How does a small helical protein hold on to a surface that is partly oily and partly charged? Our target is a WGR domain-containing protein from Burkholderiaceae. At this site, a loop carrying neighbouring phenylalanines sits among strands and polar side chains, so a binder has to cover aromatic rings while giving the polar groups around them suitable partners.

The target sequence is: MIAVPPIDLKQGHVARWESTTRFYELRLFRDFFGSPVALRSWGQKDGTRIRTLQTILEADHECAPLFRLVIKRMRGRPYTLCKIC

We start from this 83-residue minibinder: NLAGLGFADQFIYILKKNGGFSPRDRSLLIDMFKSLSKKDRARYKKKMRSFIDSPKQRELLKDFSEEQREQFKEVMREIIKAN

Folding the sequences together gives this model.
């Protein structure tokens, strides 16, 4: 079971999953306006066909549940967790 | 658009890179804003309005000229008005 690190939006967080040719990445950070933001990116590891999805959270305490949800969803996919910090 | 940056941080990136906001820059920011959910658009409108009126904006934009800071706010007002 992969644990979510303690949330620190000043440093931000990254979780990255990879297959042979593709990646899925979650970034969690505080944006310029002070909002907690989740930025999900996926596509080919060579940098082509990259897509992103930004979600602005209402409050900092929503970060850990979102992080856990993404980790749970990625466990059901043919990807390997390569980075979590 | 600008890889790896959320909507809010695009403003700073463009201002640092270009020194201001061209018509193309403004169109890009408007298009990015429209691609956000209704809930997220409403939240960012509130954040931008609060930022424009805040006395803390000078500190947050201290590395930019007064002209650049005013253009930054003008673009925010444009996005708020259009949406």
């Amino acid at each position: 079971m992969i644990a979510v690190p303690p949330i620190d939006l000043k440093q931000g967080h990254v979780a990255r999953w990879e297959s042979t040719t593709r990646f899925y990445e979650l970034r969690l950070f505080r944006d310029f306006f002070g909002s907690p933001v989740a930025l999900r990116s996926w596509g080919q590891k060579d940098g082509t066909r990259i897509r992103t999805l930004q979600t602005i959270l209402e409050a900092d305490h929503e970060c850990a549940p979102l992080f856990r949800l993404v980790i749970k969803r990625m466990r059901g996919r043919p990807y390997t967790l390569c980075k979590i910090c | 658009n600008l890889a790896g940056l959320g909507f809010a941080d695009q403003f700073i990136y463009i201002l640092k890179k270009n020194g201001g906001f061209s018509p193309r820059d403004r169109s890009l920011l408007i298009d990015m804003f429209k691609s956000l959910s209704k809930k997220d658009r409403a939240r960012y409108k509130k954040k931008m309005r609060s930022f424009i009126d805040s006395p803390k904006q000078r500190e947050l934009l201290k590395d930019f000229s007064e002209e650049q800071r005013e253009q930054f706010k003008e673009v925010m007002r444009e996005i708020i008005k259009a949406n």

The binder's first helix meets the target's Asp31, Phe32, Phe33 and Gln54, while its third runs past the same phenylalanines and reaches Ile56 and Glu58. Every structure and binding effect here is a model prediction, and experiments might show something different. Each mutant is made from the best design so far and compared with it, and edits are always to the binder.

## Position 51, arginine

All told, the phenylalanine 51 to arginine mutant is predicted to bind the target more weakly. Phe51, in helix 3, rests against the target's Phe32; with arginine, the model cannot place the binder reliably. A charged group is probably a poor cover for that ring.

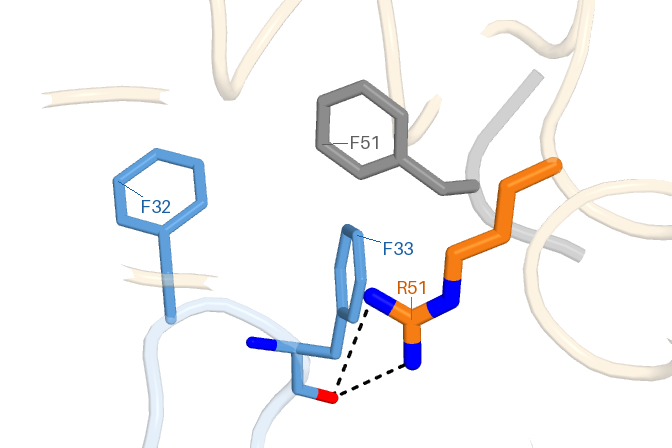
Phenylalanine 51 to arginine beside target Phe32 and Phe33, with the old side chain gray, the new one orange and target residues blue. Here and below, any dashes link polar atoms that lie close in one sampled model; the text counts only contacts that most of the models share.

## Position 12, valine

In silico, isoleucine 12 to valine should leave affinity about where it is. Both side chains pack from helix 1 against the target's Phe32, so the extra carbon of isoleucine seems dispensable. We keep isoleucine.

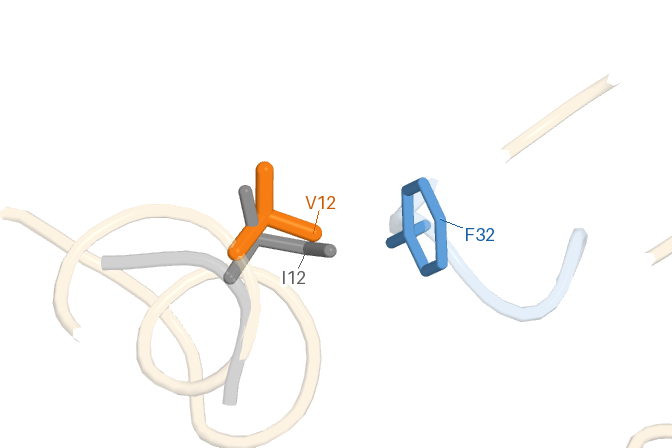
Isoleucine 12 to valine, with target Phe32.

## Position 47, histidine

Binding-wise, the lysine 47 to histidine mutant is predicted to be essentially unchanged. This helix 3 residue leaves the target's Phe33 to touch and hydrogen-bond with Ser35. Elsewhere, binder Phe7, Ala8 and Asp40 gain contacts, while Asp9 loses its hydrogen bond to the target's Phe32 backbone and Tyr44 its bond to Gln54. The trade may simply balance, and lysine stays.

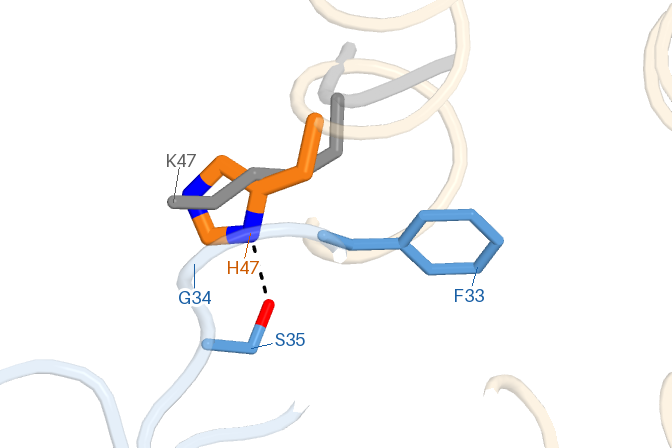
Lysine 47 to histidine, with target Phe33, Gly34 and Ser35.

## Position 9, phenylalanine

Changing aspartate 9 to phenylalanine is expected to weaken binding. From helix 1, Asp9 lies against the target's Asp31 and hydrogen-bonds to the backbone of Phe32. A phenyl ring cannot make that bond, which may be why no convincing complex emerges.

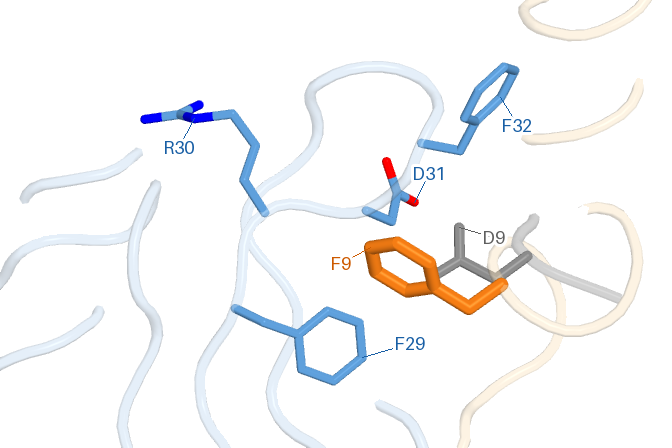
Aspartate 9 to phenylalanine, with target Phe29, Arg30, Asp31 and Phe32.

## Position 51, leucine

In silico, phenylalanine 51 to leucine should make little difference to affinity. Leucine packs against the target's Phe33 in place of Phe32, and binder Phe7 joins it there as Met76 lets go. Apparently this position need not be aromatic, though with no gain we retain phenylalanine.

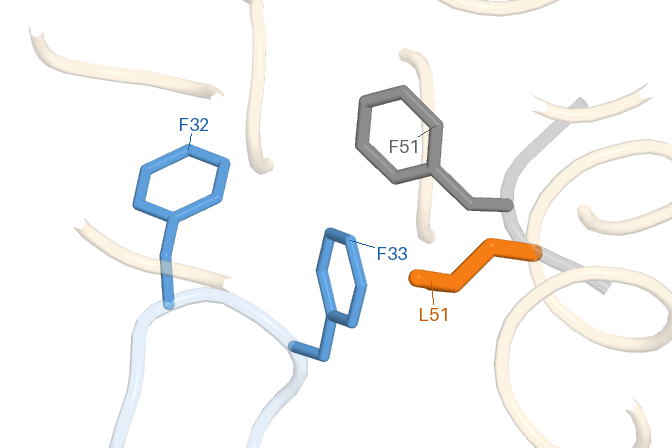
Phenylalanine 51 to leucine, with target Phe32 and Phe33.

## Positions 7 and 39

With phenylalanine 7 to histidine and lysine 39 to valine together, predicted binding is impaired. Phe7, in helix 1, hydrogen-bonds through its backbone to the target's Gln54, and Lys39, in helix 3, forms a salt bridge with Glu58. Valine cannot supply that charge, but the mutant's placement is uncertain and we cannot say which edit is responsible.

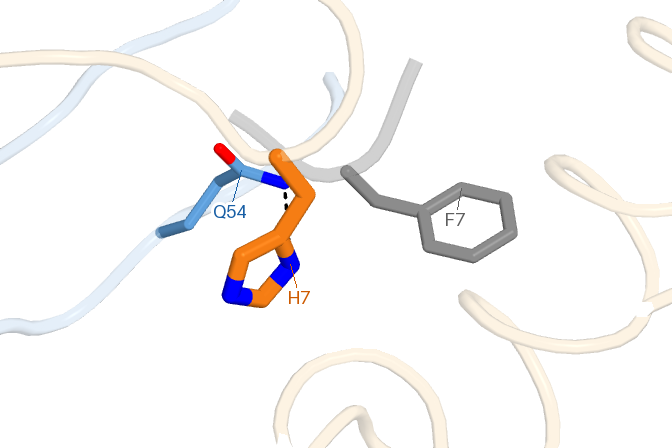
Phenylalanine 7 to histidine, with target Gln54.

## Position 9, serine

The aspartate 9 to serine mutant is predicted to bind more weakly. It has no dependable docked arrangement, although serine is small and polar. Since phenylalanine also fares badly, I infer that aspartate's particular reach and charge suit the bond to the target's Phe32 backbone.

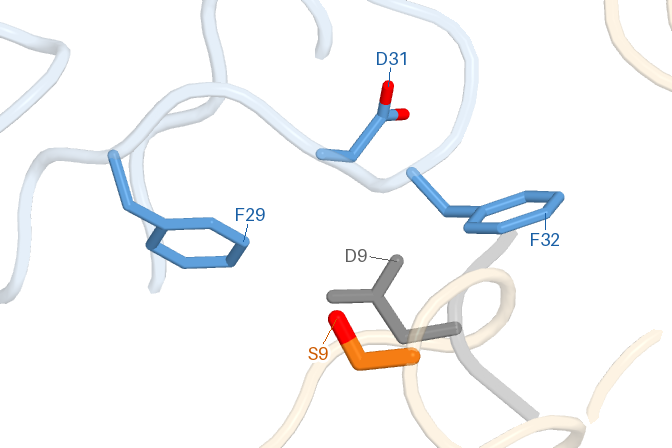
Aspartate 9 to serine, with target Phe29, Asp31 and Phe32.

## Position 51, tyrosine

In silico, phenylalanine 51 to tyrosine should lower affinity. We add only a hydroxyl to the ring that meets the target's Phe32, yet the model loses confidence in the complex. Taken with arginine and leucine, this suggests that polar groups are unwelcome here.

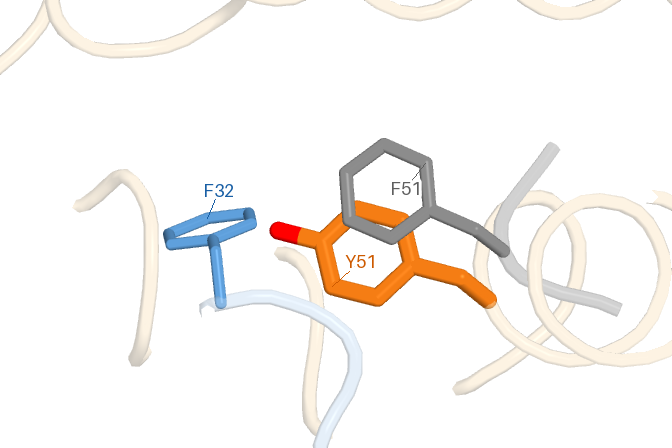
Phenylalanine 51 to tyrosine, with target Phe32.

## Position 40, lysine

For aspartate 40 to lysine, the prediction is impaired binding. Asp40 sits in helix 3 against the target's Ile56, and the mutant finds no settled position. The edit lengthens the side chain and reverses its charge beside binder Lys39 and Arg43, and either change could matter.

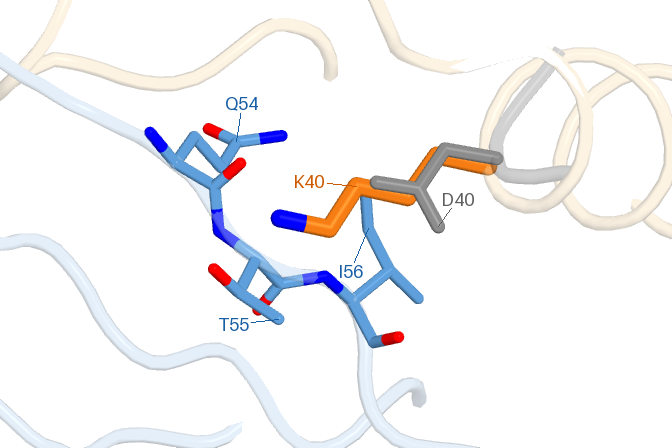
Aspartate 40 to lysine, laid onto the earlier design's pose, with target Gln54, Thr55 and Ile56.

## Position 5, phenylalanine

All told, the leucine 5 to phenylalanine mutant is computed to bind about as well. Either residue, in the loop before helix 1, only grazes the target's Leu39, so a bigger hydrophobic group presumably has little to grip. Leucine remains.

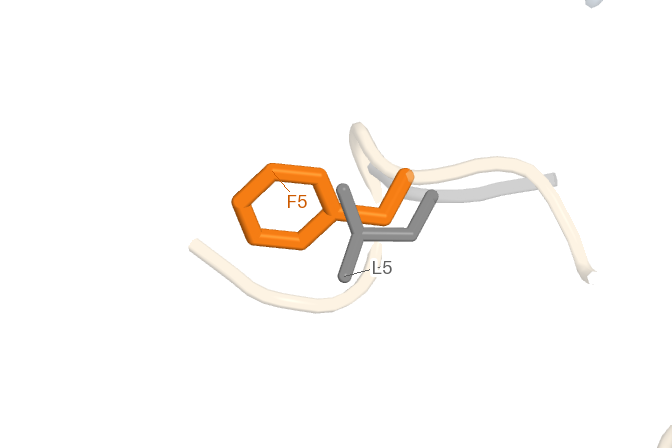
Leucine 5 to phenylalanine, with no target residue close enough to be drawn.

## Position 6, glutamine

In silico, glycine 6 to glutamine should reduce affinity. This loop glycine just brushes the target's Phe29 and Gln54, and glutamine leaves the docking in doubt. Such faint contacts explain little; perhaps a side chain has no room, or the loop needs glycine's flexibility.

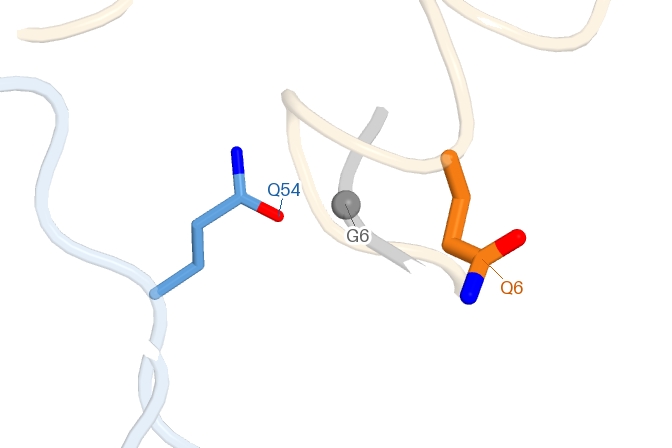
Glycine 6 to glutamine, with target Gln54.

## Positions 3 and 43

With alanine 3 to tyrosine and arginine 43 to lysine together, predicted binding is improved. Neither residue at loop position 3 touches the target consistently. In helix 3, Lys43 preserves arginine's salt bridge to the target's Glu58, its packing on Ile56 and its bond to the Ile56 backbone, but gives up the Leu57 backbone bond and the packing on Glu58. These contacts don't explain the gain, and neither edit can claim it alone. We carry both forward.

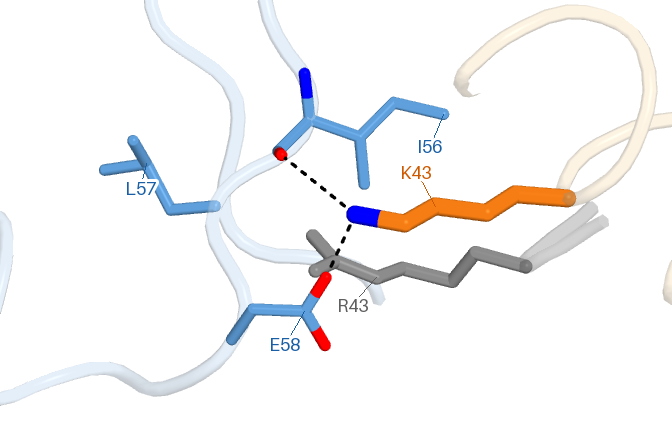
Arginine 43 to lysine, with target Ile56, Leu57 and Glu58.

## Position 8, phenylalanine

The alanine 8 to phenylalanine mutant is expected to bind more weakly. Alanine, in helix 1, fits against the target's Asp31 and Phe33; the new ring meets Phe32 and Phe33. Next door, binder Asp9 loses both its contact with Asp31 and its bond to the Phe32 backbone. The added bulk seems to displace a useful polar interaction.

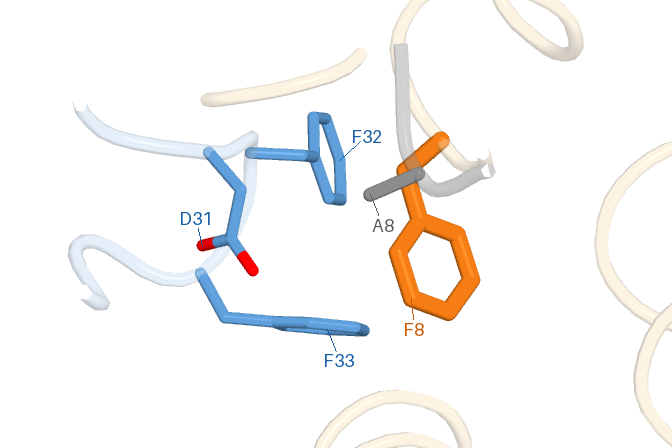
Alanine 8 to phenylalanine, with target Asp31, Phe32 and Phe33.

## Positions 6 and 60

In silico, glycine 6 to glutamine combined with leucine 60 to isoleucine should lower affinity sharply. Gly6 lightly touches the target's Phe29, Leu39 and Gln54, while Leu60, in helix 4, packs against Phe32. The mutant yields no trustworthy complex. Glutamine alone is unfavourable in the earlier design; isoleucine may add to the damage, but we have no separate test of it.

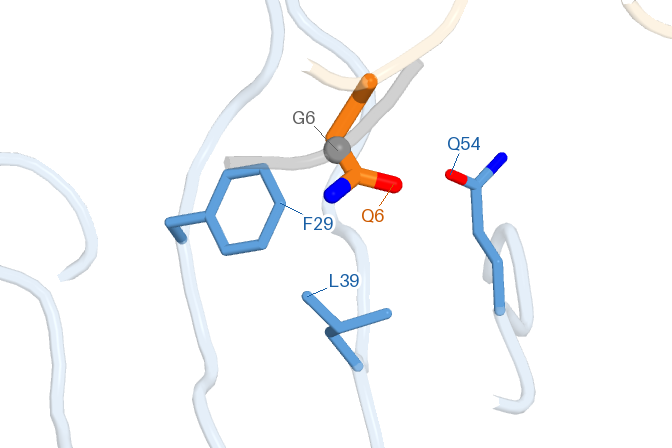
Glycine 6 to glutamine, with target Phe29, Leu39 and Gln54.

## Position 51, methionine

Binding-wise, the phenylalanine 51 to methionine mutant is predicted to be improved. Phe51 by now touches both Phe32 and Phe33 of the target, whereas methionine settles on Phe33 alone. Binder Phe7 gains contact with that ring and Met76 loses it. Leucine produces the same shift without benefit in the earlier design, so methionine's flexible, nonpolar chain may simply fit better. We keep this edit.

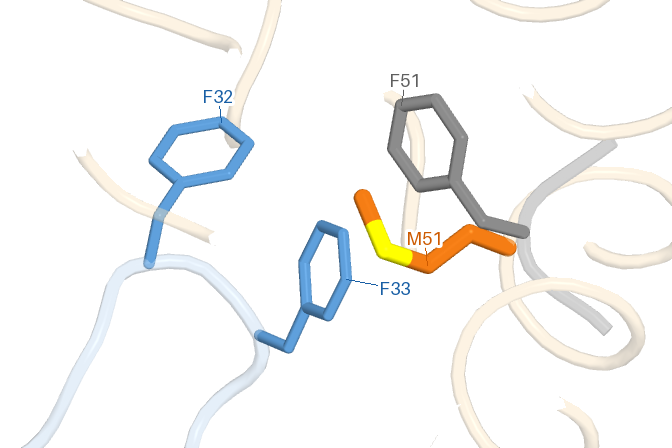
Phenylalanine 51 to methionine, with target Phe32 and Phe33.

## Position 12, leucine

All told, the isoleucine 12 to leucine mutant is predicted to bind less well. Both residues pack against the target's Phe32, so the contacts offer no explanation. Isoleucine and the tolerated valine both branch next to the backbone, and that shape may be what counts.

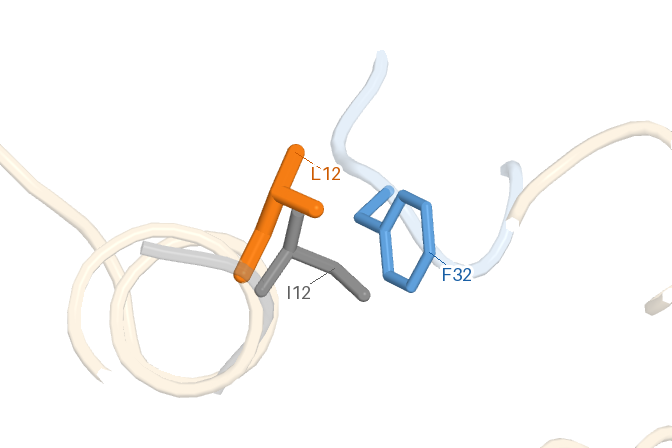
Isoleucine 12 to leucine, with target Phe32.

## Position 11, valine

In silico, phenylalanine 11 to valine should raise affinity. From helix 1, Phe11 only skims the target's Phe33, and valine makes no lasting target contact. However, binder Phe72, in helix 5, now packs against Phe33. The benefit may be indirect, with the smaller residue letting its neighbours settle. This edit stays too.

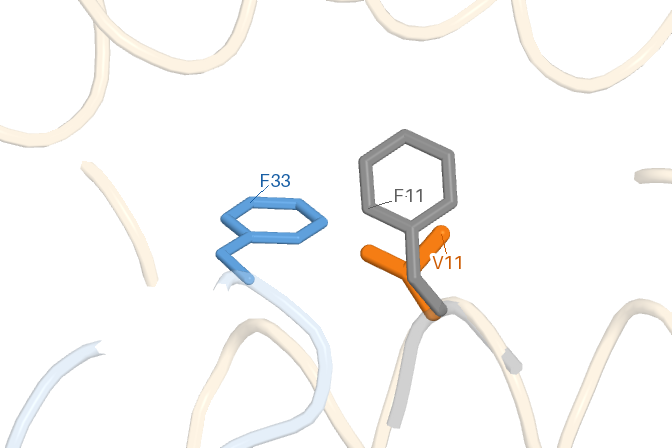
Phenylalanine 11 to valine, with target Phe33.

## What the target asks for

That mutant is the best design overall, carrying Tyr3, Val11, Lys43 and Met51. It has a confidently modelled interface and is predicted to bind far better than the starting design. In this model, binder Tyr3 does reach the target, packing against Phe23 and Ile50.

Its sequence is: NLYGLGFADQVIYILKKNGGFSPRDRSLLIDMFKSLSKKDRAKYKKKMRSMIDSPKQRELLKDFSEEQREQFKEVMREIIKAN

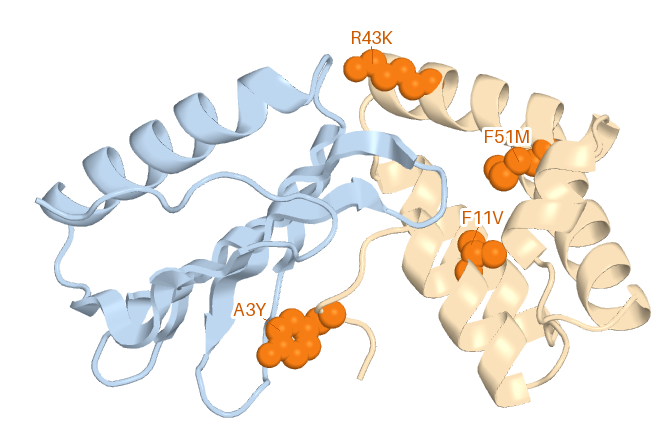
The whole final complex, with the target pale blue, the binder pale orange and the side chains that differ from the start as orange spheres.

So what do the predictions favor? First, they favor a largely nonpolar cover for the target's phenylalanines. Binder Ile12, Leu60 and Leu61 meet Phe32, while Phe7, Ala8, Tyr44, Lys47, Met48, Met51 and Phe72 surround Phe33. Bigger is not necessarily better: the preferences are methionine at 51, a small residue at 8, valine over phenylalanine at 11, and isoleucine or valine at 12.

Second, they favor well-placed polar partners around that cover. Binder Asp9 bonds to the target's Phe32 backbone, Tyr44 to Asp31 and Gln54, and Asp40 and Lys43 to the Ile56 backbone. Positive charges at binder positions 39 and 43 pair with the target's Glu58, although neither charge is tested on its own.

Finally, the predictions argue against polar or charged groups at binder position 51, a bulky ring at 8, leucine at 12, lysine at 40, and giving up Gly6 or Asp9.